An arginine in a loop of UPF0102 protein F0L17_19235 is the landmark of this site, placing a long, positively charged side chain next to a proline and close to the leucines of the preceding helix. A 69-residue minibinder lays two helices across that surface.

Target sequence: MNGNNGSGSGNRGTKGRHGNNALGRYGEDLAARRLRESGMAVLDRNWRCRDGEIDIVARDADALVVCEVKTRRTGPYGHPTAAIGPNRAARLRRLASHWLTQRWLTRYGRPPTGGVRIDLVGVVLPERGAPQVQHLRGVA

Starting binder: SDAVDRMLARQILGFAAKRIAKAKSVADAKEVHREFLKLTSQFFDPKLQKKIAKTLQKILDAYKKKHGQ

The two are predicted to dock like this:
Amino acid sequence: MNGNNGSGSGNRGTKGRHGNNALGRYGEDLAARRLRESGMAVLDRNWRCRDGEIDIVARDADALVVCEVKTRRTGPYGHPTAAIGPNRAARLRRLASHWLTQRWLTRYGRPPTGGVRIDLVGVVLPERGAPQVQHLRGVA
Amino acid sequence: SDAVDRMLARQILGFAAKRIAKAKSVADAKEVHREFLKLTSQFFDPKLQKKIAKTLQKILDAYKKKHGQ
Repeated sequence: MNGNNGSGSGNRGTKGRHGNNALGRYGEDLAARRLRESGMAVLDRNWRCRDGEIDIVARDADALVVCEVKTRRTGPYGHPTAAIGPNRAARLRRLASHWLTQRWLTRYGRPPTGGVRIDLVGVVLPERGAPQVQHLRGVA
Repeated sequence: SDAVDRMLARQILGFAAKRIAKAKSVADAKEVHREFLKLTSQFFDPKLQKKIAKTLQKILDAYKKKHGQ
């Protein structure tokens, strides 16, 4: 880290939002890769509307999948859980309905045959060793 | 909100009407009808879904009447 301090070292420490964005982007990239490796097609990422944002939209065979990504660095190693509560699940379904209406139905004119599913991908980025990625299907 | 849900329902029903009207057979129309019914059941509360299901059935029935039921 080389700061703004030409004669002193004090001005190199301005950390912007890029550090936090970089962790989230890397975790989301790993999640997208894991979904593709499992045979899913990634259709959209970081899609926003007035009601919020969807991290990843994907297709798994005949189902449309809305995927939430949670990234952590360290701490007590907990497994990703089905930690999507009823209120968050309802919000994700509303976001899915907006995306599907604006993107899918506009393009294809008919629903995905397998309906809509909500998944969770947990990403742990330890200081040492490989990233740990767990994909939980149908968590809500 | 109820108003947002009703607006979304109308948009989805518009897609259903358009696609079913273009169905190539009664079998195709029935399959598309089933797909829309499944989709809307995932998005909307039971009271609104009941109204949506009635409208979806009317759309299918109109197709069947026109195309040899």

Every structure and effect described here comes from a computed assessment of the interface, with nothing measured. Residues numbered above 90 are the target's, and all others named are the binder's.

At the start, binder helix 1 follows the target helix, with D5 pairing with R94 and F15 resting on L105 and T106. Helix 2 covers the loop and its surroundings through E35, F36, L39, Q42 and F43.

## Step 1: E35I/K38L/F43V

The E35I/K38L/F43V variant, built from the starting design, is predicted to be a far weaker binder. Originally, E35 forms a salt bridge with target R110, K38 grazes T113 to G115, and F43 lies against A96, S97 and V116. The variant cannot be placed reliably on the target. Losing both a charge pair and aromatic bulk may be responsible, but no single mutation can be blamed.

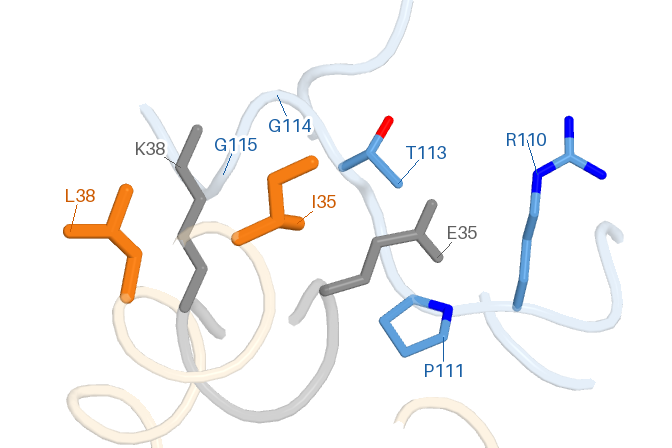
E35I and K38L are shown near target R110, P111 and T113 to G115, with old side chains gray, new ones orange and target residues blue. Throughout, dashed lines are the polar contacts of just the one model drawn; the text follows the consensus of the predictions, so the two can differ.

## Step 2: E35V

E35V yields a looser binder in the prediction. Valine keeps the contact with P111 and adds T113, but cannot form the salt bridge to R110, and neighboring F36 loses its contact with that arginine too. New packing of I12 on T101 and L39 on P112 apparently does not compensate.

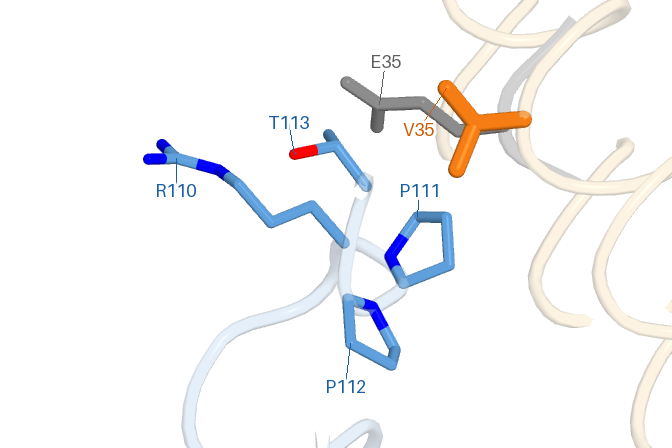
E35V is shown with target R110, P111, P112 and T113.

## Step 3: V32W

With V32W, modelled binding is greatly diminished. V32, on helix 2, only brushes R110, and the tryptophan variant has no dependable bound arrangement. An indole is probably too large for the space beside the target loop.

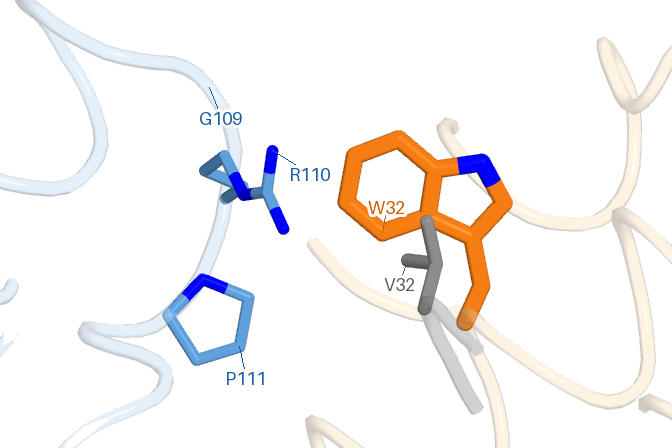
V32W is shown beside target G109, R110 and P111.

## Step 4: R34N

R34N leaves predicted binding about as it is. Neither side chain makes a lasting contact with the target from this helix 2 position, which fits the indifference. The starting design remains the current lead.

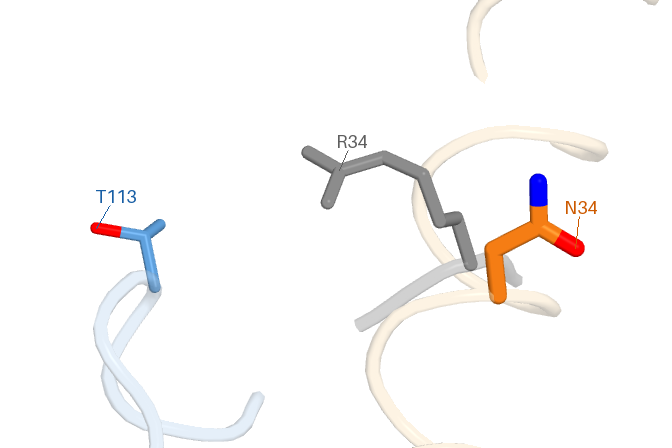
R34N is shown with target T113.

## Step 5: R19A

The complex bearing R19A is predicted to be tighter. R19, on helix 1, holds a positive charge close to that of target R110. Alanine just skims G109 and R110, while V32 now settles against R110. Relief of charge repulsion is the likely explanation, and R19A is carried forward.

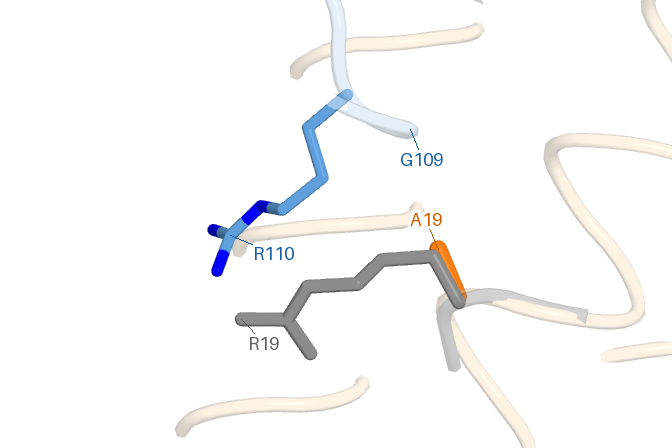
R19A is shown opposite target G109 and R110.

## Step 6: Q11K

Built from the current lead, the Q11K variant is computed to be neither stronger nor weaker. Both side chains lean on T101 from helix 1, presumably through the methylene groups they have in common. The mutation is not kept at this step.

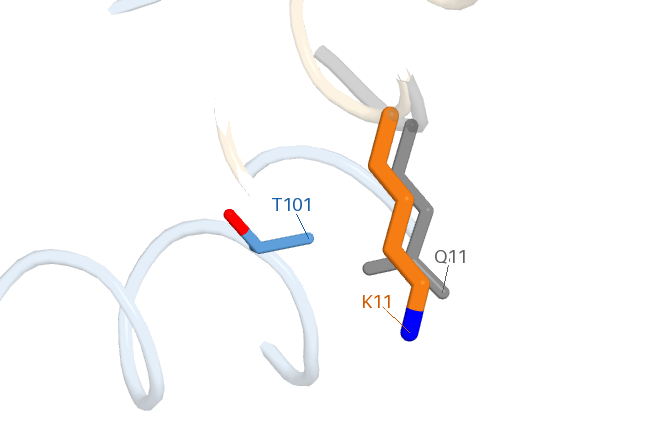
Q11K is shown next to target T101.

## Step 7: F15M

F15M gives a binder expected to be far looser. The phenyl ring spans L105 and T106 on the target helix, whereas methionine reaches only L105, and I12 loses its own contact with that leucine. Hydrophobicity alone seems insufficient here, since a flexible chain lacks the broad, rigid face of a ring.

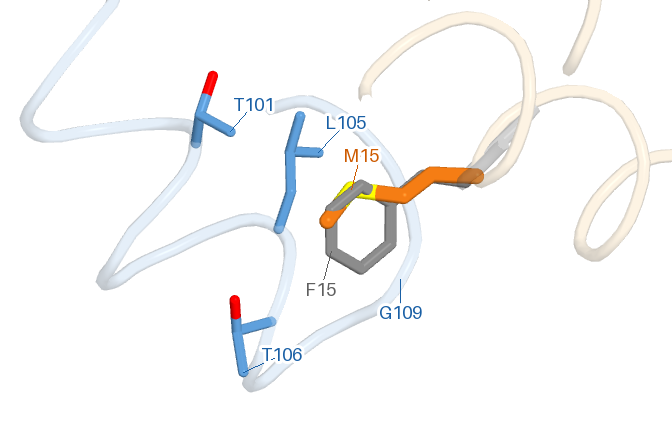
F15M is shown among target T101, L105, T106 and G109.

## Step 8: E35K/K38G/L39I

Next is E35K/K38G/L39I, which diminishes predicted binding. K35 gains a hydrogen bond to the T113 backbone but replaces the acidic partner of R110 with a like charge. G38 has no steady contact, and glycine tends to destabilize helices. I39 keeps P111 while trading L100 for G115 and V116. Any of these could contribute to the loss.

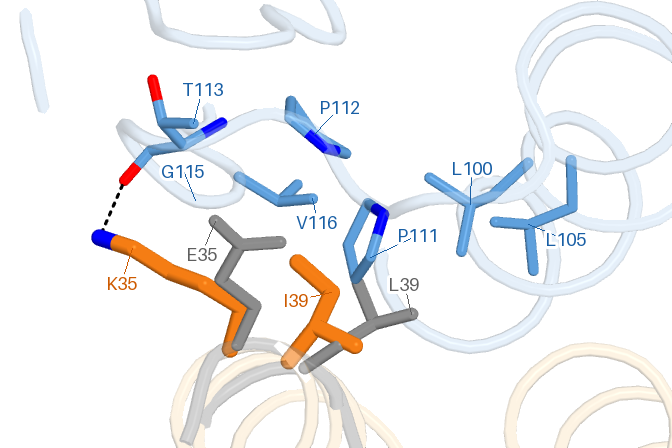
L39I and E35K are shown with target L100, L105, P111 to T113, G115 and V116.

## Step 9: F36S

The computed effect of F36S is to weaken binding severely. F36 reaches from helix 2 to L105, R110 and P111, bridging the target's helix and loop. With serine, no convincing complex emerges, probably because a small polar group leaves that largely nonpolar surface uncovered.

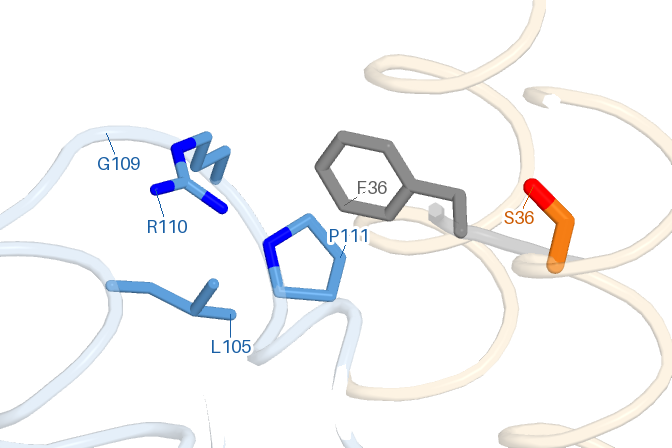
F36S is shown with target L105, G109, R110 and P111.

## Step 10: Q11K/E35S/K38F

With Q11K/E35S/K38F, the modelled complex is tighter than that of the current lead. K11 stays on T101, and S35 retains P111 while giving up the salt bridge. F38 lies on G114 and G115, which lysine hardly reached. Meanwhile, L8 shifts from H98 to S97 and I12 leaves L105.

Glycines expose flat backbone that suits an aromatic ring, so F38 is a plausible contributor, particularly as Q11K alone changes little. Its effect is not separated from that of E35S, however. All three mutations are carried forward.

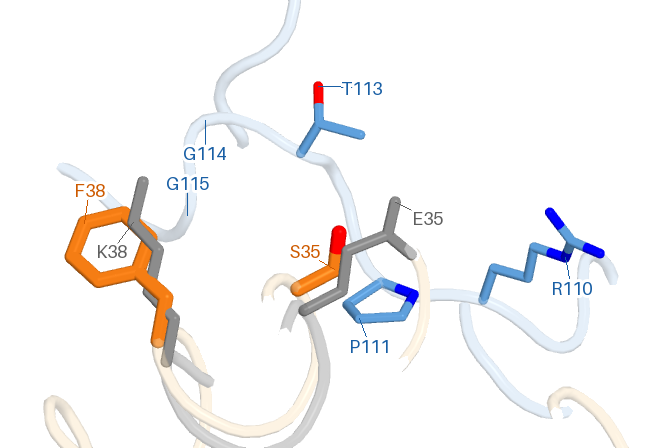
E35S and K38F are shown along target R110, P111 and T113 to G115.

## Step 11: D2K

The D2K variant is predicted to bind about as well as the current lead. Position 2, at the beginning of helix 1, has no persistent target contact with either charge, and aspartate stays.

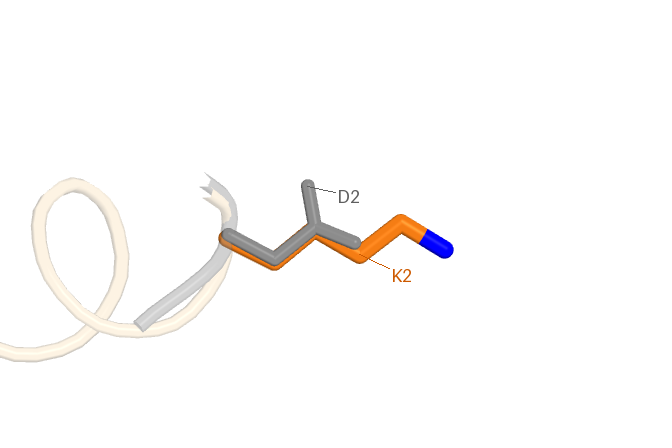
D2K is shown with no target residue close enough to be drawn.

## Step 12: D28Y

Applying D28Y yields a looser binder in the model. In the current lead, D28 on helix 2 forms a salt bridge with R110. Tyrosine both hydrogen-bonds to the arginine and rests against it, while L8 moves from S97 back to H98. These neutral contacts with R110 appear to be worth less than the charge pair.

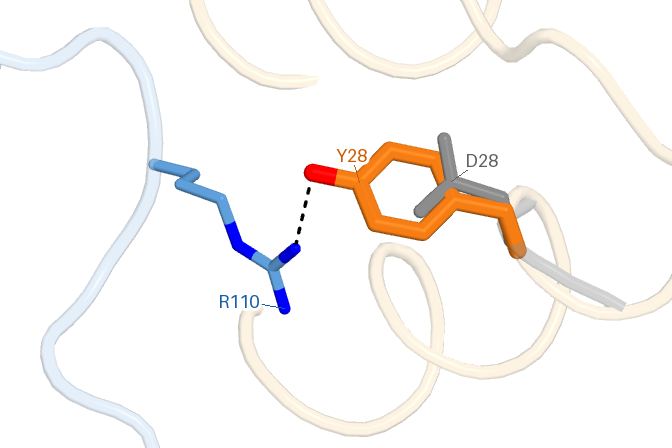
D28Y is shown beside target R110.

## Step 13: A19W

Here the mutation is A19W, and expected binding falls sharply. Tryptophan presses on G109, which alanine only skims, but L8 and K11 both lose T101, although L8 picks up H98. The bulky ring may lever helix 1 out of position. Together with R19A, this suggests that position 19 is best kept small.

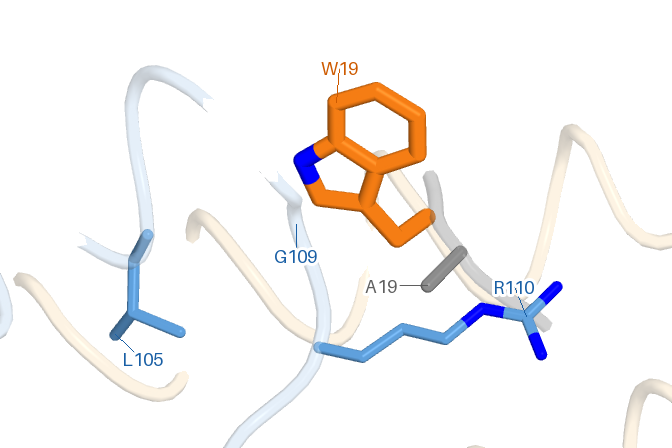
A19W is shown with target L105, G109 and R110.

## Step 14: F43L

F43L strengthens predicted binding. Leucine keeps S97 but gives up the ring's contacts with A96 and V116. On helix 1, V4 gains R94, I12 gains T101, and L8 exchanges T101 for H98. The local contacts do not explain the gain, though a smaller residue on helix 2 may let helix 1 seat better. F43L joins the current lead.

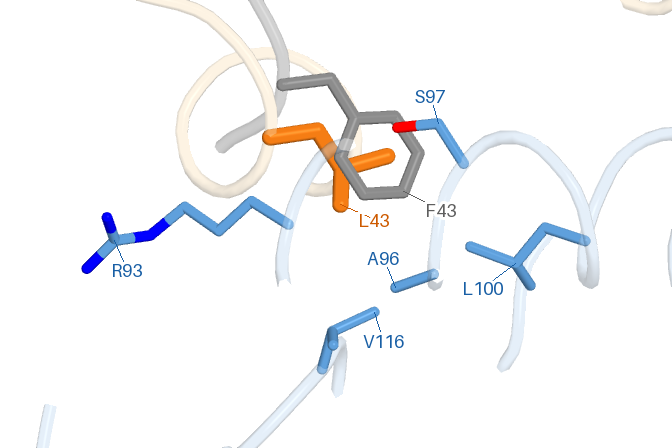
F43L is shown among target R93, A96, S97, L100 and V116.

## Step 15: L39V

The complex bearing L39V is expected to be about as tight as that of the current lead. Valine keeps P111, loses L100 and adds P112, G115 and V116. Elsewhere, R34 hydrogen-bonds to the T113 backbone and L43 reaches R93, while K11 leaves T101. The gains and losses seem to cancel, and leucine stays.

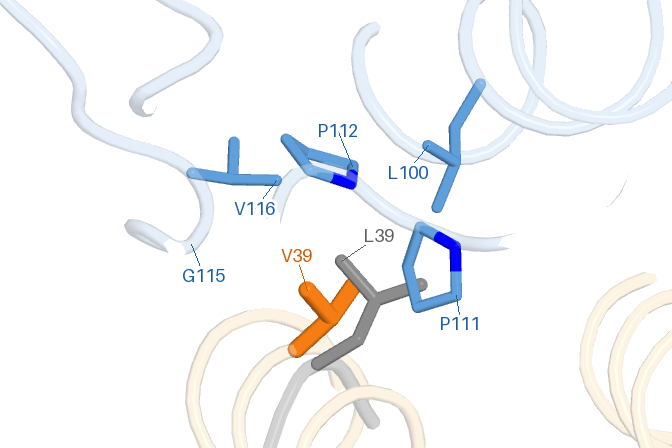
L39V is shown with target L100, P111, P112, G115 and V116.

## Step 16: S1N

The S1N variant is neither stronger nor weaker in the prediction. At the binder's amino terminus, serine and asparagine alike make only glancing contact with R94, so there seems to be little at stake.

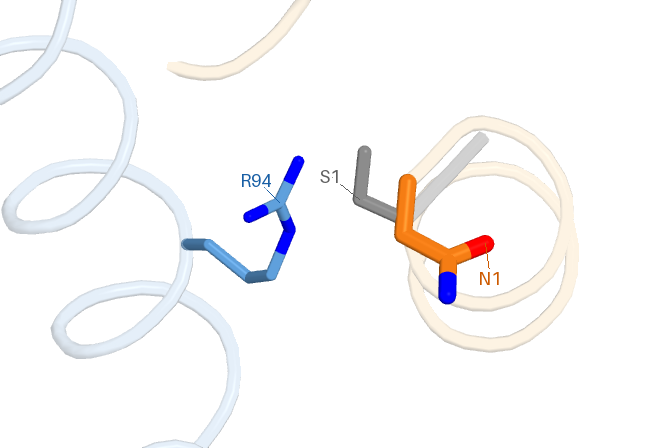
S1N is shown near target R94.

## Step 17: S1W

S1W yields a binder computed to be roughly equivalent to the current lead. Tryptophan loses even the faint contact with R94 and finds no steady partner on the target. Serine is retained.

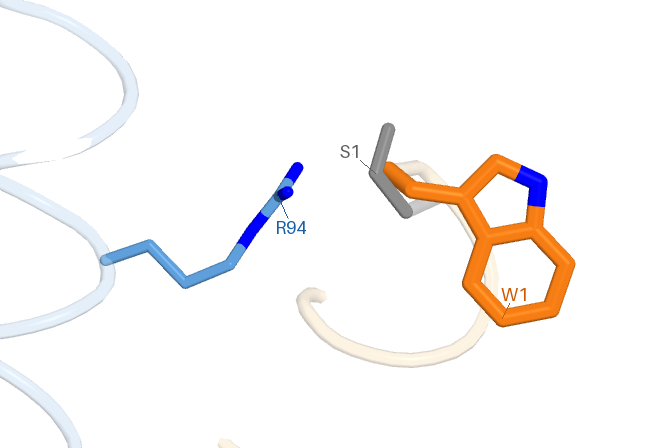
S1W is shown with target R94.

## Step 18: F36L

With F36L, predicted binding is greatly diminished. The phenylalanine's packing on L105, R110 and P111 gives way to a complex that cannot be modelled with confidence. Since both leucine and serine fare badly, this position probably depends on the ring's size and shape as well as its hydrophobicity.

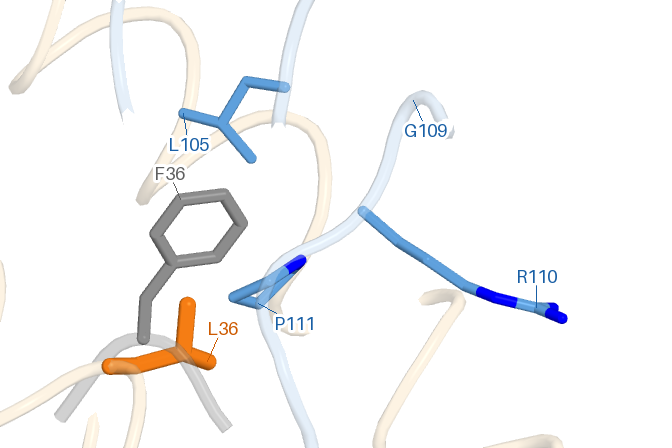
F36L is shown against target L105, G109, R110 and P111.

## The resulting design

The best design is the one from step 14, carrying Q11K/R19A/E35S/K38F/F43L. It is predicted to bind far better than the start, with a confidently modelled interface.

Final sequence: SDAVDRMLARKILGFAAKAIAKAKSVADAKEVHRSFLFLTSQLFDPKLQKKIAKTLQKILDAYKKKHGQ

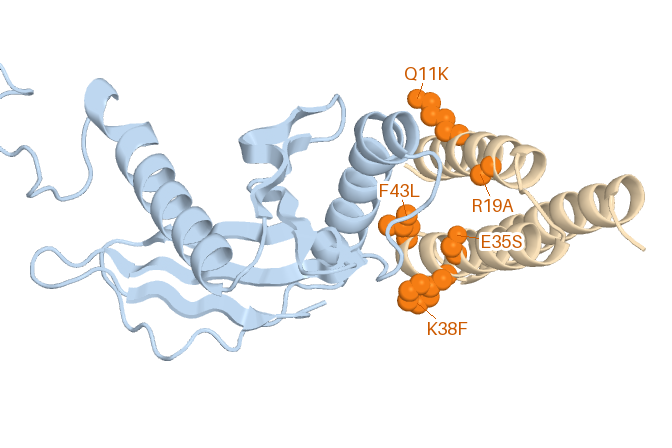
The whole final complex is shown with the target pale blue, the binder pale orange and side chains that differ from the start as orange spheres.

## What this target wants

The predictions favor phenylalanines at binder positions 15 and 36, both against target L105, with F36 also covering R110 and P111. Beside them, position 39 accepts leucine or valine, and position 43 does better with leucine than with phenylalanine. A ring at 38 over the target's glycines is favored as part of a combination with S35 and K11. The D5 salt bridge to R94 and the Q42 hydrogen bond to the V116 backbone appear in both the starting and final designs, though neither is tested.

Around target R110, the predictions favor an acidic partner, supplied by D28 in the final design, and compact side chains at 19 and 32. They argue against a positive charge at 19, tryptophan at 19 or 32, and removing the ring at 15 or 36. The substitutions tried singly at 1, 2, 11 and 34 make little predicted difference.